# Editing a minibinder against a Mesorhizobium aminopeptidase P family protein

The target is an aminopeptidase P family protein from Mesorhizobium sp. B2-4-6.

Target sequence: MQVMMEASHPGVTEGEIVGEGLRWLAASGGFAYDVAVSSGAYVHRYRHRQALPTWDSRRRIEEGDMIHFDLWGPVAHGYYCDLTRSTVVGAKPGSSQLAVIEDSINIVESIIAEVEPGRRLSELHAAGTKAVAKRGGGDSNVSAMIPFFGHSMGLDCDTPFITSYAEEIISPGMVFAIECFLTGKSGEGAGFEHVIHVGDNSVEVLTAQAPARPWMVN

Starting binder sequence: SDDDDDDIAEQTDRMQWQFARFLRRFRHMHQHSRDPQAVEAALRRLLQEFAIMMVEVLYSDASDEERARMREAIRGMDVEELLELLREMFGRR

Backbone model:
Amino acid sequence: MQVMMEASHPGVTEGEIVGEGLRWLAASGGFAYDVAVSSGAYVHRYRHRQALPTWDSRRRIEEGDMIHFDLWGPVAHGYYCDLTRSTVVGAKPGSSQLAVIEDSINIVESIIAEVEPGRRLSELHAAGTKAVAKRGGGDSNVSAMIPFFGHSMGLDCDTPFITSYAEEIISPGMVFAIECFLTGKSGEGAGFEHVIHVGDNSVEVLTAQAPARPWMVN
Amino acid sequence: SDDDDDDIAEQTDRMQWQFARFLRRFRHMHQHSRDPQAVEAALRRLLQEFAIMMVEVLYSDASDEERARMREAIRGMDVEELLELLREMFGRR
């Protein structure tokens, strides 16, 4: 993920950015099955290509463009990673752009704080909905792009999803992708995702080593 | 055009992208499976999830009882019925 953030500068294409990330993964003994990229005019609509490749190899990035990446694949020691990060290309984020990115991070963290064995998945969705609503009147004026805040992560399935009607009960040993994708009124768009493991008395964030704010890492 | 109709169209497009993405993940996860009944059950669950999410997108103005009836009907569908329903939900325009 950090390699793709560092490759994201004005004038490159989405394909060039993804190419650097895939090269790094291969050199590190990992692999990505999919890298979904949304940039510039498409970030608020969450547009990806419906077919492979899911990035647009010809879309050039401009200075000040918002961009987000969603990476899925076997990246470490038999674990599948599902990871989303957002940034602004070439410049420090503007106040509105930063607010949308920070909101996506904070909402995911708020949902994770509510994870414990015995809770229903719909209670996690309610926490996410409340966190979005709390921020709907702010500078970014954010709203959720999609009707779920995550899904189960198993070797053979991605179900159940974290929705308002999900009745499944959280239990130890479960793994979830917790995600939030936001759009702002001025065309902003950002997404953030962590993968978590539910323990008996604690929640482990498996993606904690990937910086939430990659532009702040030198 | 109505802002509500444009918003539903955008949400439908986003869900179609998500559906395609999770179908590719599903195909990858099961490409070497030796248990076709387990594969079909897992696929049915994935298709049900997306069909039910699309009820929430397309019928947000319906009553809670109406949406609950739609969810229950979807839970009774087989893979072929769910695929046809999703094709209609995504391709209605």

All structures and binding effects described here are computed, and none has been measured.

Candidate 1. The model here carries binder edits Arg25 to Leu and Glu49 to Phe, which appear to impair binding severely. In the starting design, our baseline, Arg25 on helix 1 lies against target Trp72 and forms salt bridges with Asp82 and Asp158. Glu49 on helix 2 hydrogen-bonds to the backbone of target Phe161. The greasy replacements can make neither polar interaction, but no reliable complex emerges to show which loss matters.

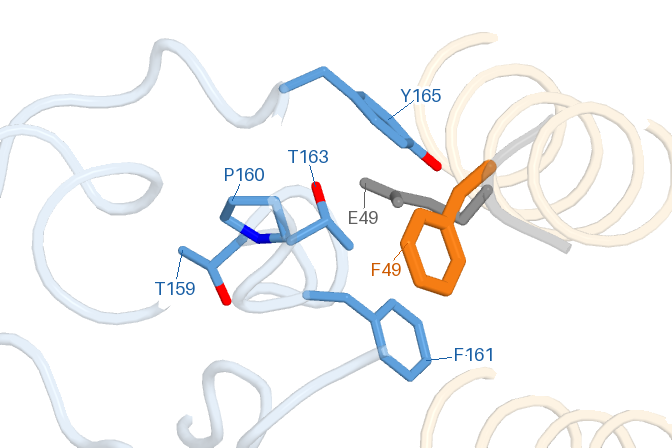
Glu49 to Phe near target Thr159, Phe161 and Tyr165, with the old side chain gray, the new one orange and target residues blue. Only one of the repeated predictions is pictured each time, with dashes for its possible hydrogen bonds; some don't hold up in repeat predictions, and the text doesn't count them.

Candidate 2. Met15 to Ile with Arg25 to Gln is predicted to weaken binding. On helix 1, Ile15 keeps methionine's contact with target Pro147. Gln25 still rests on target Trp72 but, being neutral, gives up the salt bridges to Asp82 and Asp158. The missing charge is a plausible cause, though the edits are not separated. The baseline stays.

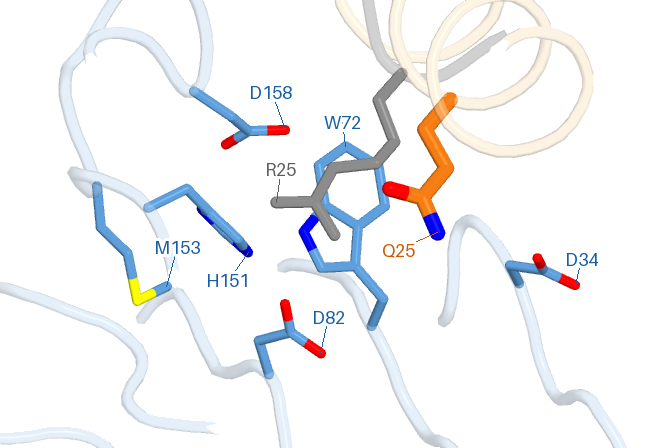
Arg25 to Gln beside target Trp72, Asp82 and Asp158.

Candidate 3. Carrying Gln18 to Val, the binder is predicted to bind about as well as the baseline. This helix 1 position loses its hydrogen bond to target Tyr46, while valine nestles against both Tyr46 and Phe148. Binder Arg21 picks up a hydrogen bond to that tyrosine, which may help offset the loss. The edit is not kept.

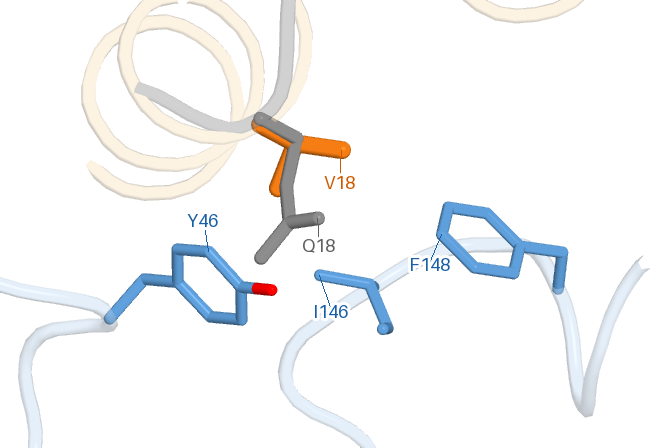
Gln18 to Val with target Tyr46, Ile146 and Phe148.

Candidate 4. In this model, Phe50 to Val with Val57 to Ile appears to leave the binder much worse at binding. Both sit on helix 2. Phe50 leans on target Phe161, and the shorter valine has no lasting contact with the target. Ile57 settles against target Pro147, which Val57 only grazes. Losing the aromatic pairing seems the likelier problem, although neither edit is tested alone. Both are dropped.

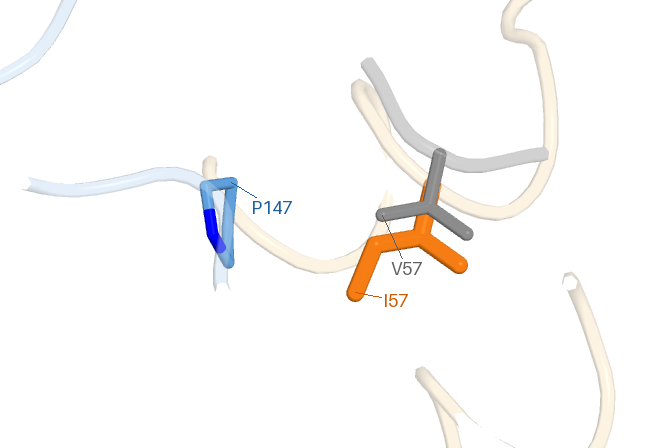
Val57 to Ile next to target Pro147.

Candidate 5. Under Phe22 to Leu, interaction with the target is expected to be strongly disfavored. Phe22 extends from helix 1 to target His151, Asp158 and Phe161, and with leucine there the complex cannot be modeled reliably. Since leucine is also hydrophobic, the site probably asks for more than greasiness, perhaps the breadth and flat face of a ring. Phe22 remains.

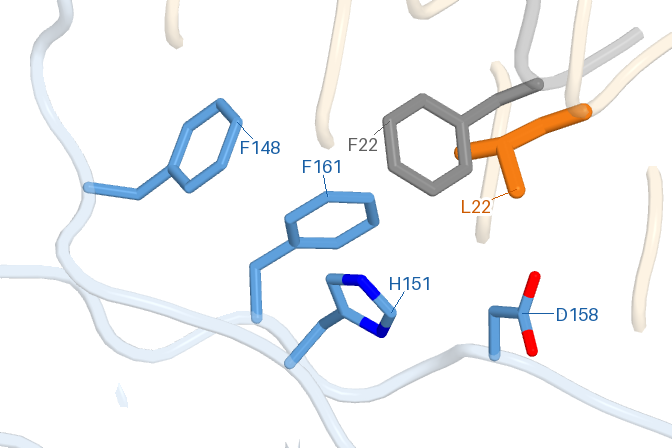
Phe22 to Leu among target Phe148, His151, Asp158 and Phe161.

Candidate 6. For Ile52 to Met, the computation gives tighter binding. Both side chains on helix 2 lie against Tyr165, in a target loop, and flexible methionine may fit the ring better than branched isoleucine. Farther off, binder Met15 gains contact with target Ile146, and binder Arg21 adds salt bridges to target Glu179 and Glu193, though their part in the gain is unclear. This becomes the baseline.

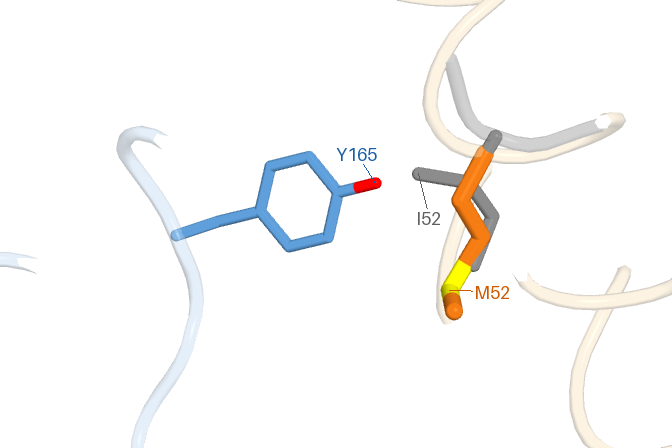
Ile52 to Met against target Tyr165.

Candidate 7. Next to be modeled is Arg24 to Glu, which appears to leave binding largely unaffected. Arg24 on helix 1 forms a salt bridge with target Asp34, hydrogen-bonds to the Gln50 backbone and touches Leu52 and Thr54. Glutamate keeps only the Leu52 contact. Reversing a charge beside an aspartate would normally be costly, so the contacts do not explain this tolerance. The baseline holds.

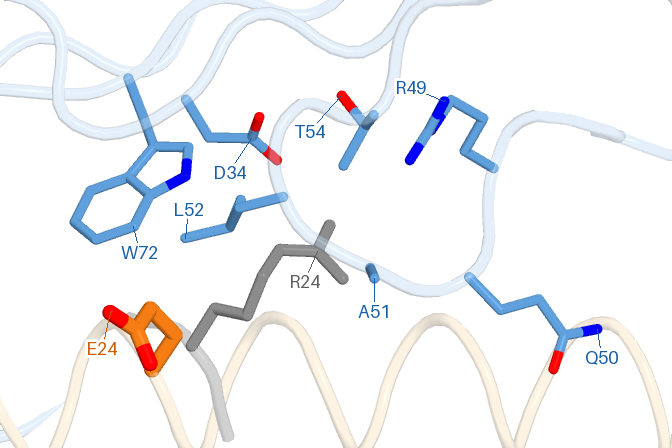
Arg24 to Glu near target Asp34, Gln50, Leu52 and Thr54.

Candidate 8. His30 to Asn is expected to make little difference to binding. Like histidine, asparagine hydrogen-bonds from helix 1 to the backbone of target Asp156, although it loses the ring's snug contact with that residue. A smaller polar side chain seems sufficient here. The edit is not adopted.

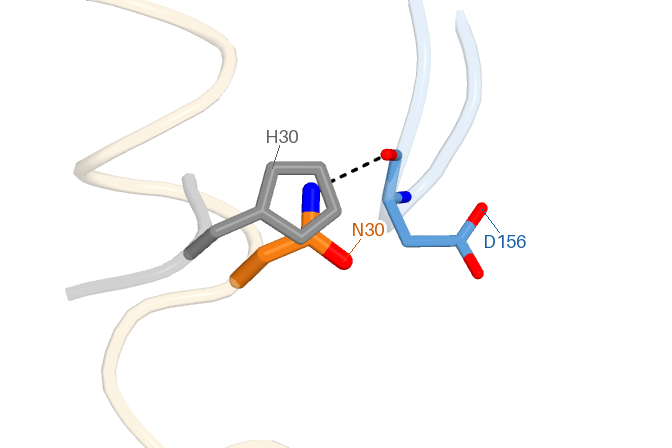
His30 to Asn beside target Asp156.

Candidate 9. With Trp17 to Gln and Phe22 to Asn, the binder is predicted to bind less well than the baseline. On helix 1, Trp17 spreads across the target from Arg47 to Gln50, whereas glutamine reaches only Arg47. Asn22 hydrogen-bonds to target Asp158 but abandons His151 and Phe161. Candidate 5 makes the missing Phe22 ring a suspect, though it is unclear why this pair fares less badly than leucine alone. Neither edit is kept.

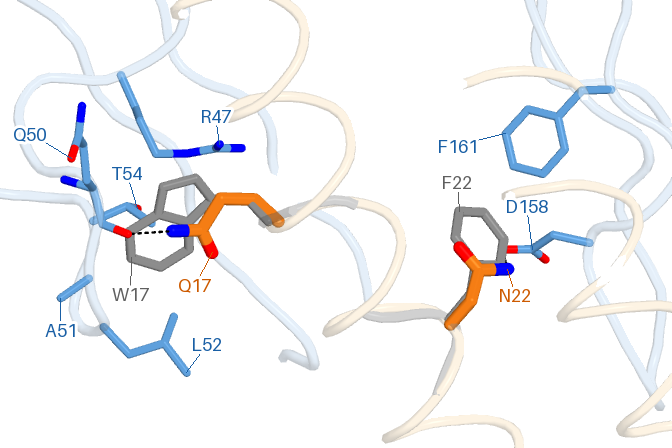
Trp17 to Gln and Phe22 to Asn near target Arg47, Gln50, Asp158 and Phe161, with the old binder superimposed on the new one.

Candidate 10. In the model, Arg25 to Lys leaves the binder no better or worse at binding. Lysine still lies along target Trp72, and its salt bridge goes to Asp158, where the current baseline's arginine pairs with Asp82. Alongside the paired edits that put leucine and glutamine here, this suggests that a positive charge matters more than which aspartate it meets. Arg25 stays.

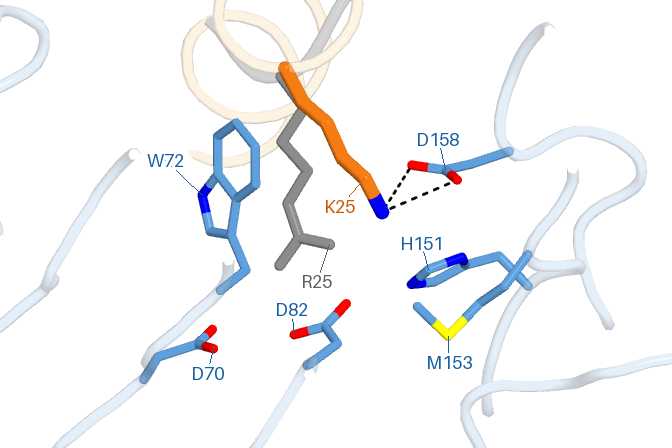
Arg25 to Lys among target Trp72, Asp82 and Asp158.

Candidate 11. With Ala20 to Gln and Arg21 to Asn, interaction with the target is expected to be essentially unaffected. On helix 1, Gln20 trades alanine's contact with target Gln50 for a faint brush with Arg49. Asn21 just skims target Asp34, surrendering arginine's salt bridges to Asp70, Asp82, Glu179 and Glu193. That acidic cluster looks ideal for arginine, and the contacts leave the absence of a penalty unexplained. The baseline is retained.

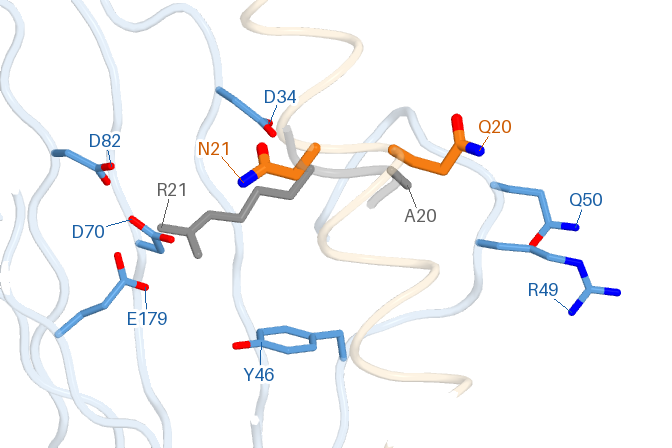
Ala20 to Gln and Arg21 to Asn near target Asp34, Arg49, Gln50, Asp70, Asp82 and Glu179.

Candidate 12. Computed binding for Asp13 to Trp is about unaltered. Asp13 on helix 1 forms a salt bridge with target Arg47, while tryptophan lies against Arg45, Arg47 and Gln50. Aromatic rings sit well against arginine, so one useful interaction may simply replace another. The edit is not carried forward.

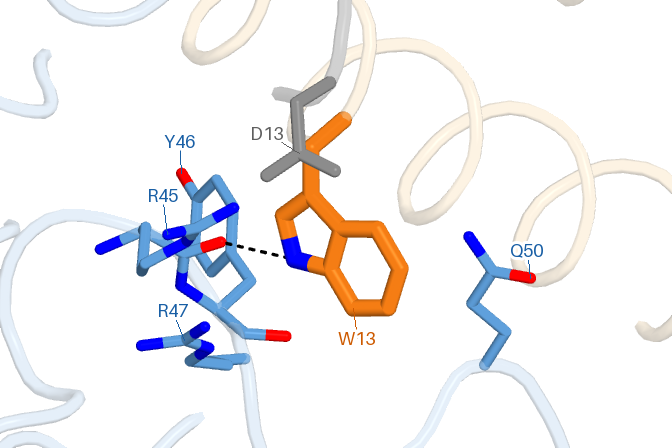
Asp13 to Trp with target Arg45, Arg47 and Gln50.

Candidate 13. This model combines Asp4 to Ser and Trp17 to Gly, and predicted binding stays much the same. Position 4, early in helix 1, makes no persistent target contact either way. Glycine gives up all of tryptophan's contacts from target Arg47 to Gln50. That large side chain therefore seems dispensable, which points further toward Phe22 as the trouble in candidate 9. The baseline stands.

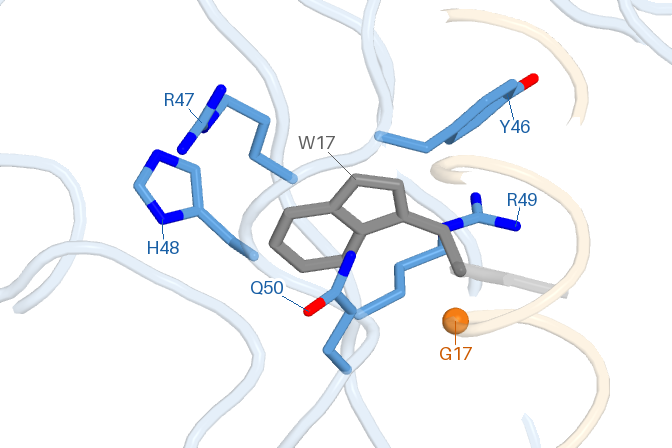
Trp17 to Gly beside the target stretch from Tyr46 to Gln50.

Candidate 14. Gln11 to Arg with Ala42 to Arg is predicted to improve binding. On helix 1, Gln11 hardly reaches target Met145, but arginine lies against it and hydrogen-bonds to the Ala144 backbone. On helix 2, Ala42 has no regular target partner, while Arg42 touches target Asp156 and forms a salt bridge with it. Long side chains seem to bridge gaps at both sites, though the credit cannot be divided. Both join Met52 in the new baseline.

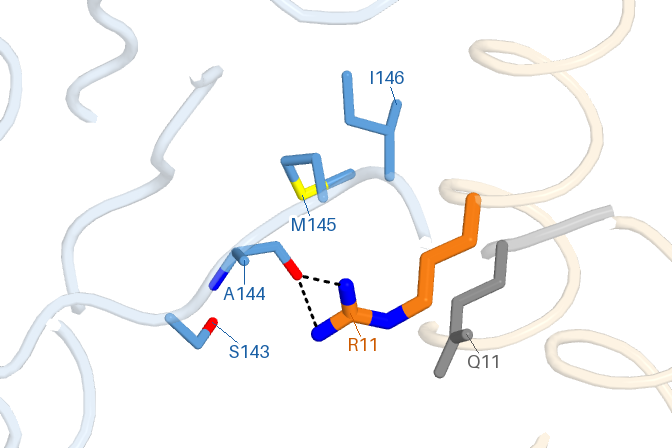
Gln11 to Arg near target Ser143, Ala144, Met145 and Ile146.

Candidate 15. Carrying Glu10 to Arg and His28 to Ile, the binder is roughly unchanged in predicted binding. On helix 1, Glu10 hydrogen-bonds to target His44 and touches Met145, whereas arginine keeps only a glancing contact with Met145. Ile28 rests on target Tyr33 and Trp72 as histidine does, suggesting that these rings accept a nonaromatic neighbor. Neither edit is taken up.

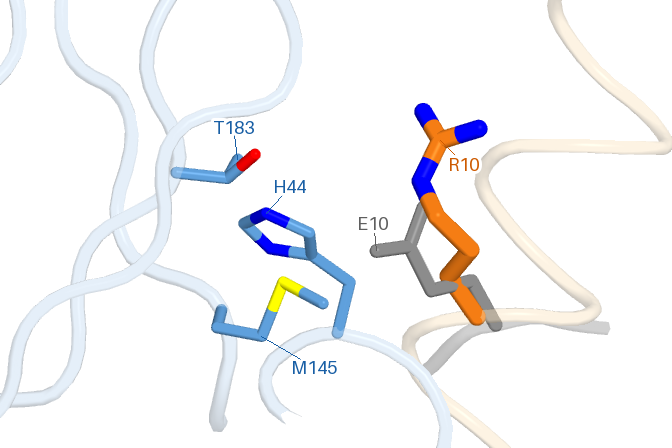
Glu10 to Arg with target His44, Met145 and Thr183.

Candidate 16. In this model, Met29 to Arg with His30 to Gln leaves the binder about equally good at binding. On helix 1, Arg29 loses methionine's contact with target Trp72 but stays against Asp156 and Cys157, adding a hydrogen bond to the Cys157 backbone and a salt bridge to Asp158. Gln30 preserves the hydrogen bond to the target Asp156 backbone. Polar gains may balance the lost packing, and the baseline remains.

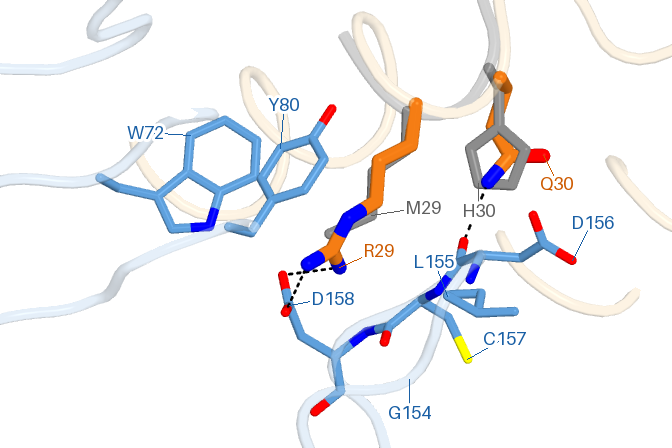
Met29 to Arg and His30 to Gln near target Trp72, Asp156, Cys157 and Asp158.

The best design is candidate 14, which carries Gln11 to Arg, Ala42 to Arg and Ile52 to Met. It is predicted to bind better than the start, with a confidently modeled interface.

Final binder sequence: SDDDDDDIAERTDRMQWQFARFLRRFRHMHQHSRDPQAVEARLRRLLQEFAMMMVEVLYSDASDEERARMREAIRGMDVEELLELLREMFGRR

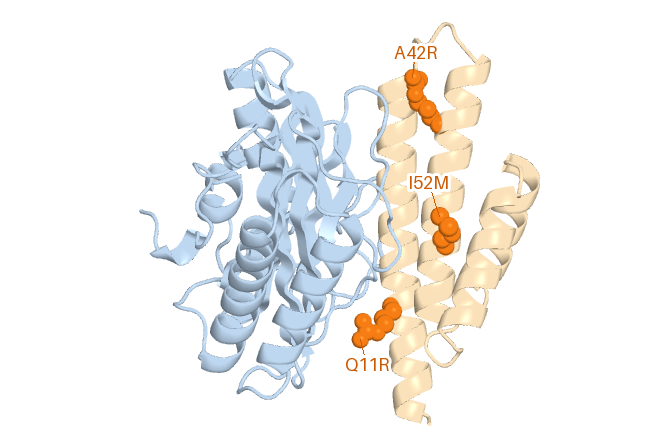
The whole final complex, with the target pale blue, the binder pale orange and side chains that differ from the start as orange spheres.

For this target, the predictions favor aromatic side chains around its Phe161. The clearest case is binder Phe22, with support for Phe50 from a paired edit. Binder Leu46, Glu49 and Met53 also surround that ring, though none is tested alone. Position 25 appears to want arginine or lysine, lying along target Trp72 and reaching Asp82 or Asp158. Methionine is favored over isoleucine at 52, against target Tyr165, and arginines at 11 and 42 are favored as a pair, reaching the target's Ala144 backbone and Asp156.

Binder positions 10, 13, 17, 18, 20, 21, 24, 28, 29 and 30 tolerate at least one substitution without a clear predicted gain, so even a rich set of salt bridges need not be essential. The changes the predictions advise avoiding are shrinking the rings at 22 and 50 and removing the positive charge at 25.